Biochemist: The target is a bacterial methylated-DNA--protein-cysteine methyltransferase.

Target sequence: MERMLFIETPVGKLGITASDEAVTRIFFGREYRNRRRPRNAPEACTPETGGPLLLQAAAELAEYFAGTRREFTLPLAPAGTPFQQAVWEALRMIPYGETRTYGQIAAQIGRPTACRAVGMANNRNPIAIVVPCHRVVGSTGALVGYAGGLGVKTHLLNLEKAHED

Starting minibinder: QKLSPETFEEILEEIEKLAGGKKLTAEEVFYIGADYLKDYVETPEEFEYYLRKFFKEVGISDEEIEKQVASEDFKQTMRYVISQ

Folding the sequences together gives this model.
Amino acid sequence: MERMLFIETPVGKLGITASDEAVTRIFFGREYRNRRRPRNAPEACTPETGGPLLLQAAAELAEYFAGTRREFTLPLAPAGTPFQQAVWEALRMIPYGETRTYGQIAAQIGRPTACRAVGMANNRNPIAIVVPCHRVVGSTGALVGYAGGLGVKTHLLNLEKAHED
Amino acid sequence: QKLSPETFEEILEEIEKLAGGKKLTAEEVFYIGADYLKDYVETPEEFEYYLRKFFKEVGISDEEIEKQVASEDFKQTMRYVISQ
């Protein structure tokens, strides 16, 4: 059974969902308020009722925002098509403080002609920050937006740049 | 949930917006279309039917369509989508 915890962060409220085994979503509170509730949304819990994995996720995210954590140790189970899974796995390989273009990700997964599909998969990442879709940028032209807004994306990139060494 | 003709057109418009005035590759139409269809189709026949419609509507050649439909990516994605 999935559980959901909200935490306050420097970029606003984040929602975290997890089963007993893995984190399944991390999303911005603006997304939750501005859209219809997700299908099968779990009941929100408190830190005391959320269980050990949600508490671990909250703690690791707090350390990330403090600039003291560069890598996450959370088990993840994002739902998506095989193509989406390949993209999200490639995102996880982008080191803290670095960025990649959509074309670089497309080439990395062996699909160099699928750049726009990579952009959409990046935008549809269910586990923000821990799967670092904010680290993918366009070289030029139309960017797919960021789920938390470009201000949040800029904040995350600046945070990582300030603490990369 | 059932894919209405209106919803099909809405998805097609979204796919065409992603193209940005440049032709999408067959591969891109497939990956994008499959993501949209995962909430609507329940059978292999429905999955293939609607993807073929997306391919035709955006101008992918019959040769490229058949190549994509025969691919392992198509089979794996179809199995994922209908197993949910």

Structural biologist: Every structure and effect here comes from a computer model's assessment of the interface, not from measurement.

Biochemist: What do K38E in binder helix 2 and Y80F in helix 5 do together?

Structural biologist: Predicted binding is greatly reduced. K38 only grazed the target's Q84, while Y80 hydrogen-bonded to the G80 backbone and lay against G80, T81 and P82. Phenylalanine lacks that hydroxyl, but the mutant has no reliable pose, and neither swap can be singled out.

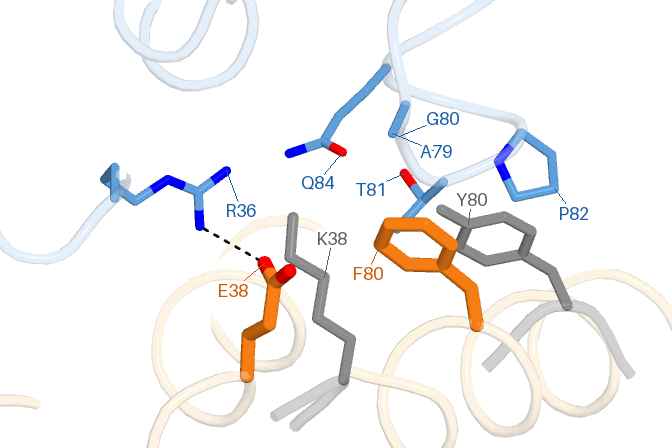
Y80F and K38E near target G80, T81, P82 and Q84, with old side chains gray, new ones orange and target residues blue. The close-ups each come from a single predicted structure, whose polar contacts are dashed; the discussion ignores those that don't recur across predictions.

Biochemist: And K23A, in the loop before helix 2, with I32F in that helix?

Structural biologist: The pair is strongly disfavored by the calculation. A23 keeps the backbone hydrogen bond to the target's R116. I32 touched A117 and M120; phenylalanine also reaches R116, while binder K22 and L24 lose R116 and T25 loses T113. The ring may crowd the loop, though K23A could contribute.

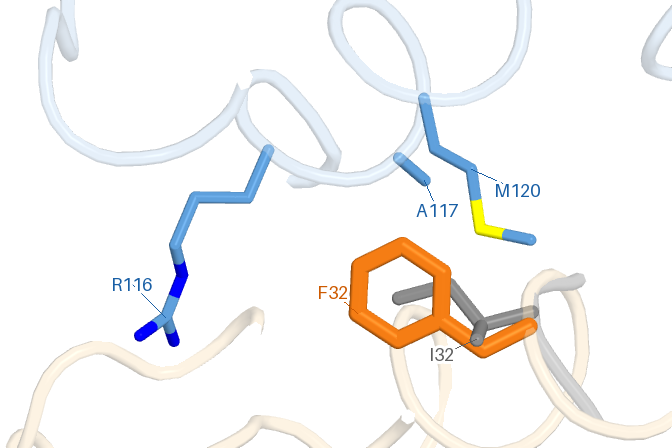
I32F beside target R116, A117 and M120.

Biochemist: What about D35Q, in helix 2?

Structural biologist: It is a far poorer predicted binder. D35 hydrogen-bonded to the target's Q84, touched M120 and formed a salt bridge with R124. Glutamine is longer and neutral, and no dependable pose emerges, suggesting that a short acid suits this spot.

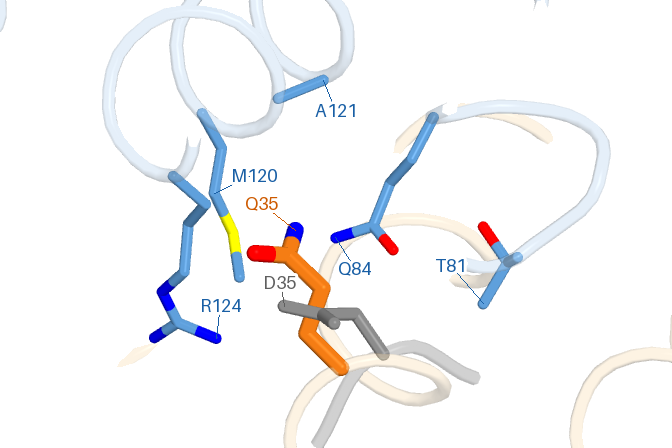
D35Q superimposed on the earlier pose, near target Q84, M120 and R124.

Biochemist: And E27V, early in that helix?

Structural biologist: Predicted binding is sharply reduced. E27 paired with the target's R111, hydrogen-bonded to T113 and rested on A114. Valine only brushes the last two, presumably being too short and nonpolar to replace it.

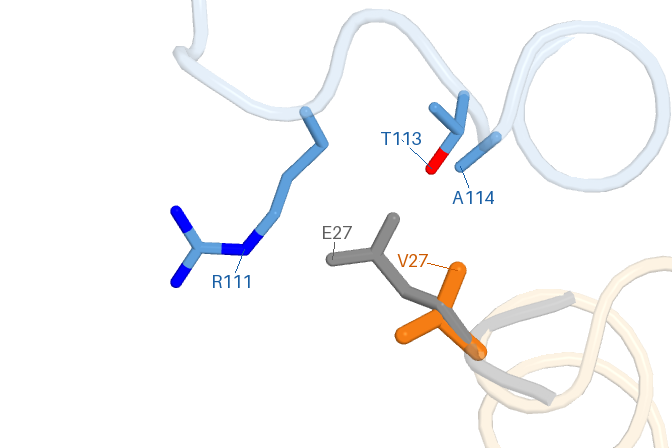
E27V with target R111, T113 and A114.

Biochemist: How does the loop swap K23E fare?

Structural biologist: It is disfavored by the calculation. The backbone bond to the target's R116 survives, but neighboring K22 loses its own. An acid near arginine looks attractive, yet it forms no salt bridge and may shift the loop.

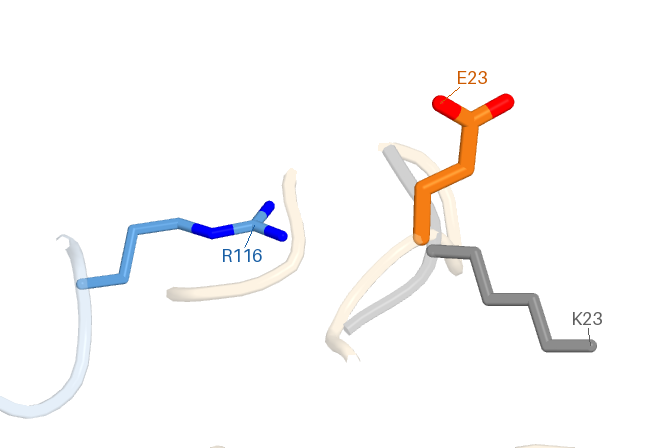
K23E beside target R116.

Biochemist: What about L18Y in helix 1 with I32M?

Structural biologist: Predicted binding is improved, and this mutant becomes the current lead. L18 hardly reached the target's R116 and M120; tyrosine lies against G119 and M120 and hydrogen-bonds to N123. M32 keeps isoleucine's contacts with A117 and M120, and binder D35 now also packs against R124. Tyrosine's reach plausibly helps, but the swaps share the credit.

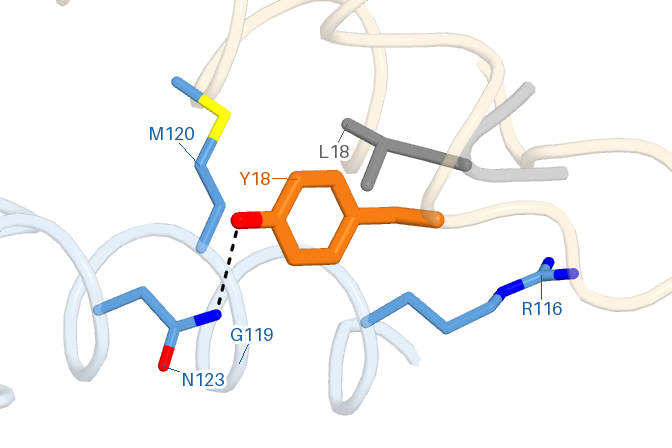
L18Y with target R116, G119, M120 and N123.

Biochemist: On that lead, what do E28D and A34L in helix 2 do?

Structural biologist: They give a much poorer predicted binder, in a different pose. E28 touched the target's A114, R116 and A117, hydrogen-bonded to the C115 and R116 backbone, and made a salt bridge with R116. D28 sits against V144 instead. A34 grazed T81, whereas L34 meets G119 and M120. Either the shorter acid or the added bulk could displace the helix.

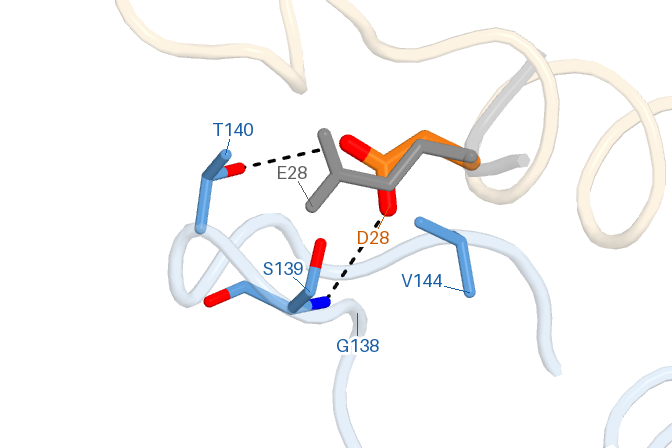
E28D with the designs superimposed, near target G138, S139, T140 and V144.

Biochemist: And Y18E with Y80L?

Structural biologist: The calculation strongly disfavors them, and finds no trustworthy pose. Both tyrosines combined ring packing with a hydrogen bond, Y18 to the target's N123 and Y80 to the G80 backbone. Neither replacement offers that combination.

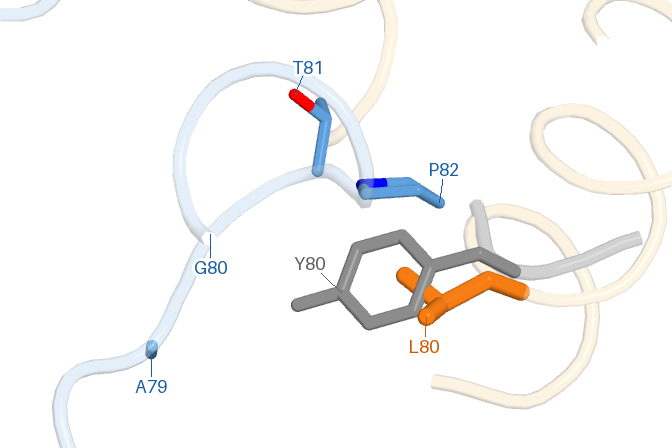
Y80L near target A79, G80, T81 and P82.

Biochemist: What about Y18R with K38Y?

Structural biologist: Predicted binding is greatly reduced. R18 keeps the target's M120 but loses G119 and N123, and binder K22 releases R116. Y38 touches G80 and removes a positive charge near R124, but any benefit is outweighed, perhaps by putting arginine against an arginine-rich surface.

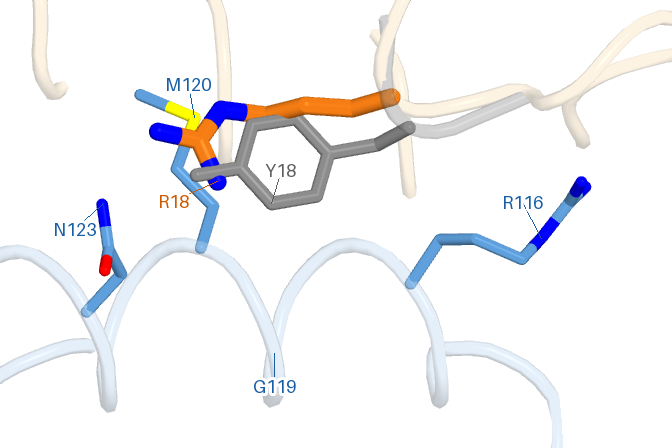
Y18R with target R116, G119, M120 and N123.

Biochemist: And Q1E, at the binder's N-terminus, with M32Y?

Structural biologist: That is a far poorer predicted binder. Position 1 loses only a glancing touch on the target's R39. Y32 retains A117 and M120, and adds packing and a hydrogen bond to R116's backbone. However, binder K22 and L24 lose R116, and Y18 loses N123. As with phenylalanine, a ring here may push its neighbors away.

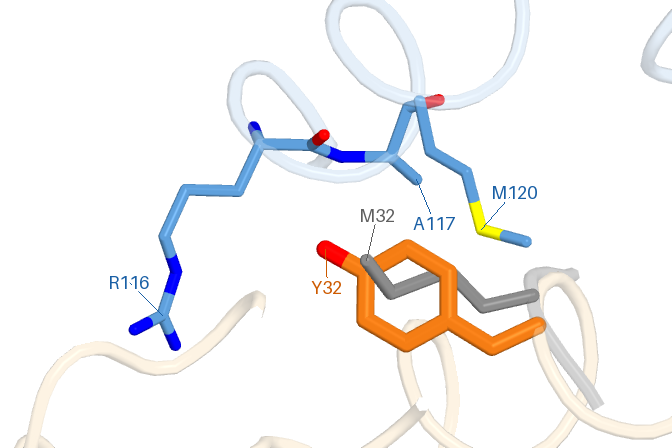
M32Y beside target R116, A117 and M120.

Biochemist: What does M32L do?

Structural biologist: It is heavily disfavored by the calculation. Leucine still touches the target's A117 and M120, and binder E28 gains T113, but Y18 loses G119 and N123, and D35 packs less against R124. Unbranched, flexible methionine probably lets those neighbors settle better.

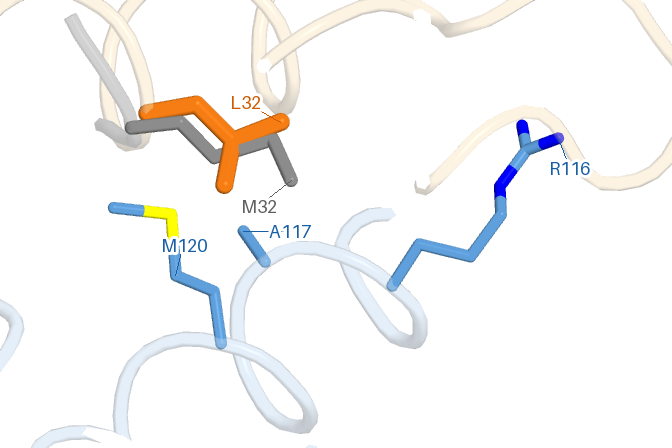
M32L beside target R116, A117 and M120.

Biochemist: And D35F with K38R?

Structural biologist: Predicted binding is drastically reduced, and the pose changes. Phenylalanine gives up aspartate's bonds to the target's Q84 and R124, landing on N123, G145, Y146 and A147. R38 keeps a positive charge near R124 and also approaches the target's R35. Lost pairing and added repulsion may both matter.

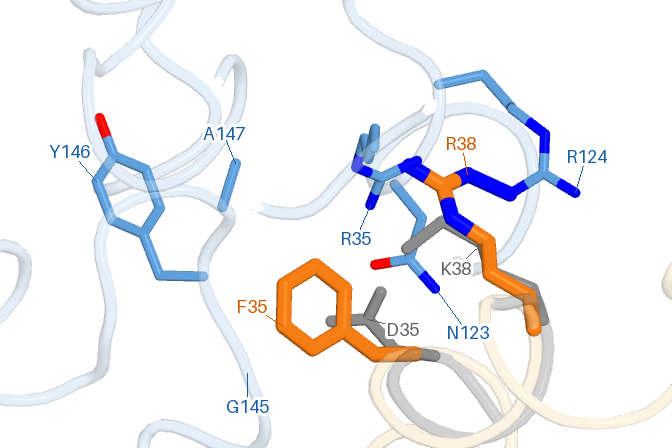
D35F and K38R with the designs superimposed, near target R35, N123, R124 and Y146.

Biochemist: What about F54L, in helix 3?

Structural biologist: Predicted binding is essentially unchanged. Neither side chain makes steady contact with the target, and the current lead keeps F54.

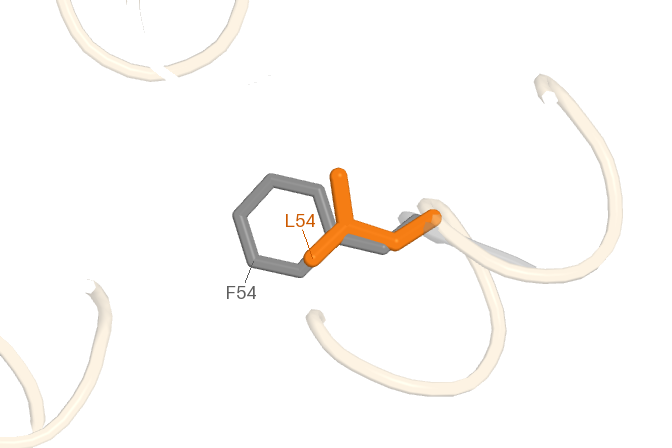
F54L, with no target residue close enough to draw.

Biochemist: And Y36L, in helix 2?

Structural biologist: It is a better predicted binder and becomes the current lead. Leucine packs against the target's M120 and R124, just as tyrosine did, so the contacts don't explain the gain. A smaller hydrophobic side chain may simply fit more easily.

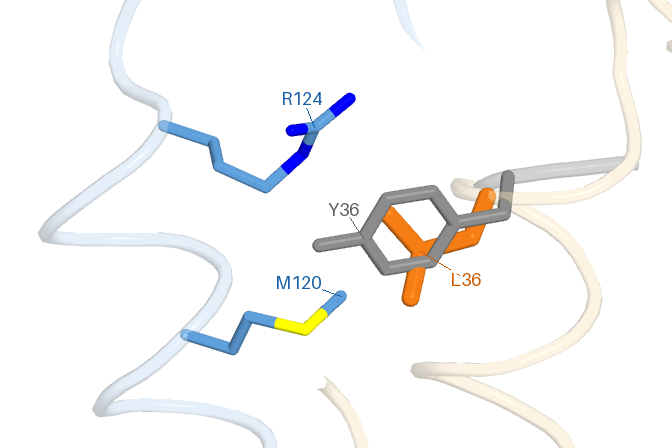
Y36L against target M120 and R124.

Biochemist: What do the loop swaps K23Q and L24Y do?

Structural biologist: Predicted binding is reduced. Q23 preserves the backbone bond to the target's R116, but Y24 scarcely reaches that arginine, where leucine packed against it. The ring may fit poorly, although the swaps aren't separated.

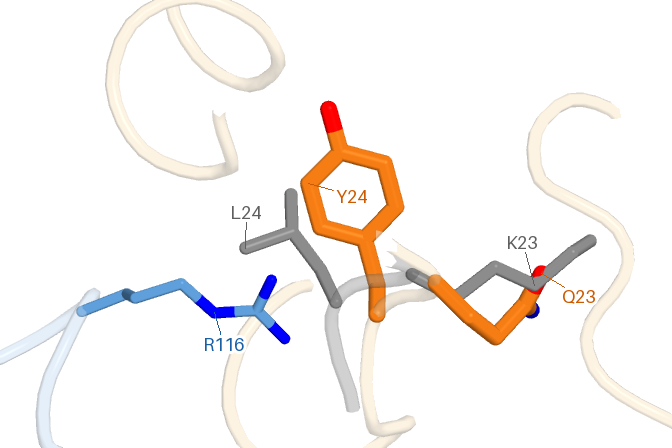
K23Q and L24Y beside target R116.

Biochemist: And E27Q with D35N?

Structural biologist: The calculation disfavors this mutant. Q27 still hydrogen-bonds to the target's T113 but leaves A114; the R111 salt bridge is already absent in the lead. N35 keeps Q84 but loses M120 and R124, and binder Y18 loses N123. Elsewhere on the binder, E14 pairs with R124, T25 bonds to T113 and K38 no longer sits near R124, without making up the loss. Again, charge at 35 seems useful.

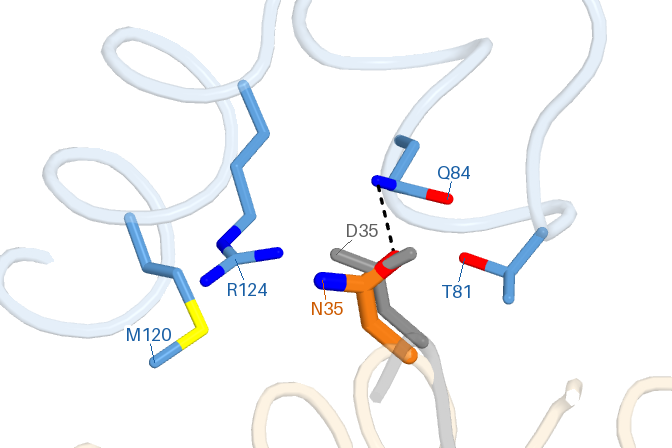
D35N with target T81, Q84, M120 and R124.

Biochemist: What about Y18E alone?

Structural biologist: It is a poorer predicted binder. Glutamate keeps the target's M120 but loses G119 and N123, and binder K22 loses R116. That supports a contribution from tyrosine's ring and hydroxyl.

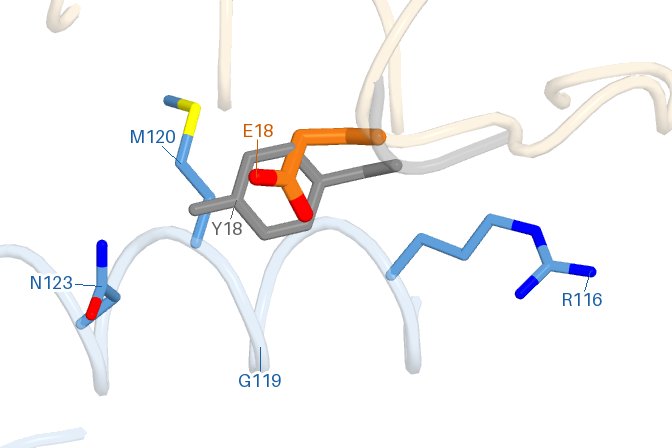
Y18E with target R116, G119, M120 and N123.

Biochemist: Which design comes out best?

Structural biologist: The one carrying L18Y, I32M and Y36L, a far better predicted binder than the start, with a confidently modelled interface.

Final sequence: QKLSPETFEEILEEIEKYAGGKKLTAEEVFYMGADLLKDYVETPEEFEYYLRKFFKEVGISDEEIEKQVASEDFKQTMRYVISQ

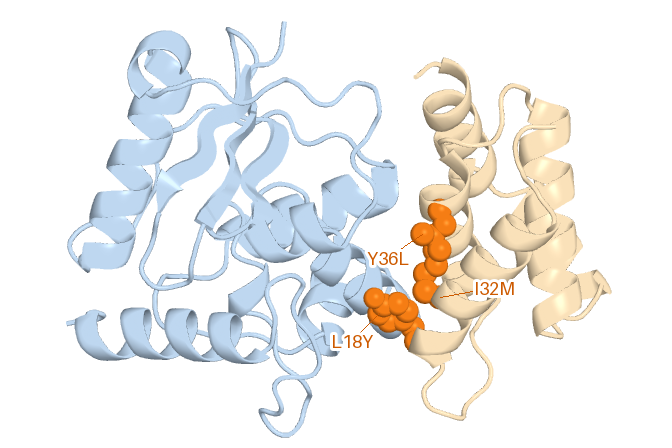
The final complex, with the target pale blue, the binder pale orange and the changed side chains as orange spheres.

Biochemist: So what does this target want from a binder?

Structural biologist: The predictions favor acids facing its arginines and well-fitted hydrophobic side chains around M120. Binder helix 2 carries most of the interface: E27 bonds to the target's T113, E28 to R116, and D35 to Q84 and R124. Flexible M32 and compact L36 cover M120, while Y18 adds packing there and reaches N123.

The binder's backbone at 19, 22 and 23 holds R116, with L24 alongside. Y80 bonds to the target's G80, although it and E28 change only in paired swaps. Binder Y31, against F83 and R111, and D73, paired with R111, are never varied.

The calculation disfavors removing the acids at 27 and 35, replacing Y18 with a charged residue, putting leucine or, in paired swaps, a ring at 32, and disturbing the loop around R116. A new contact is a poor trade when neighboring residues lose theirs.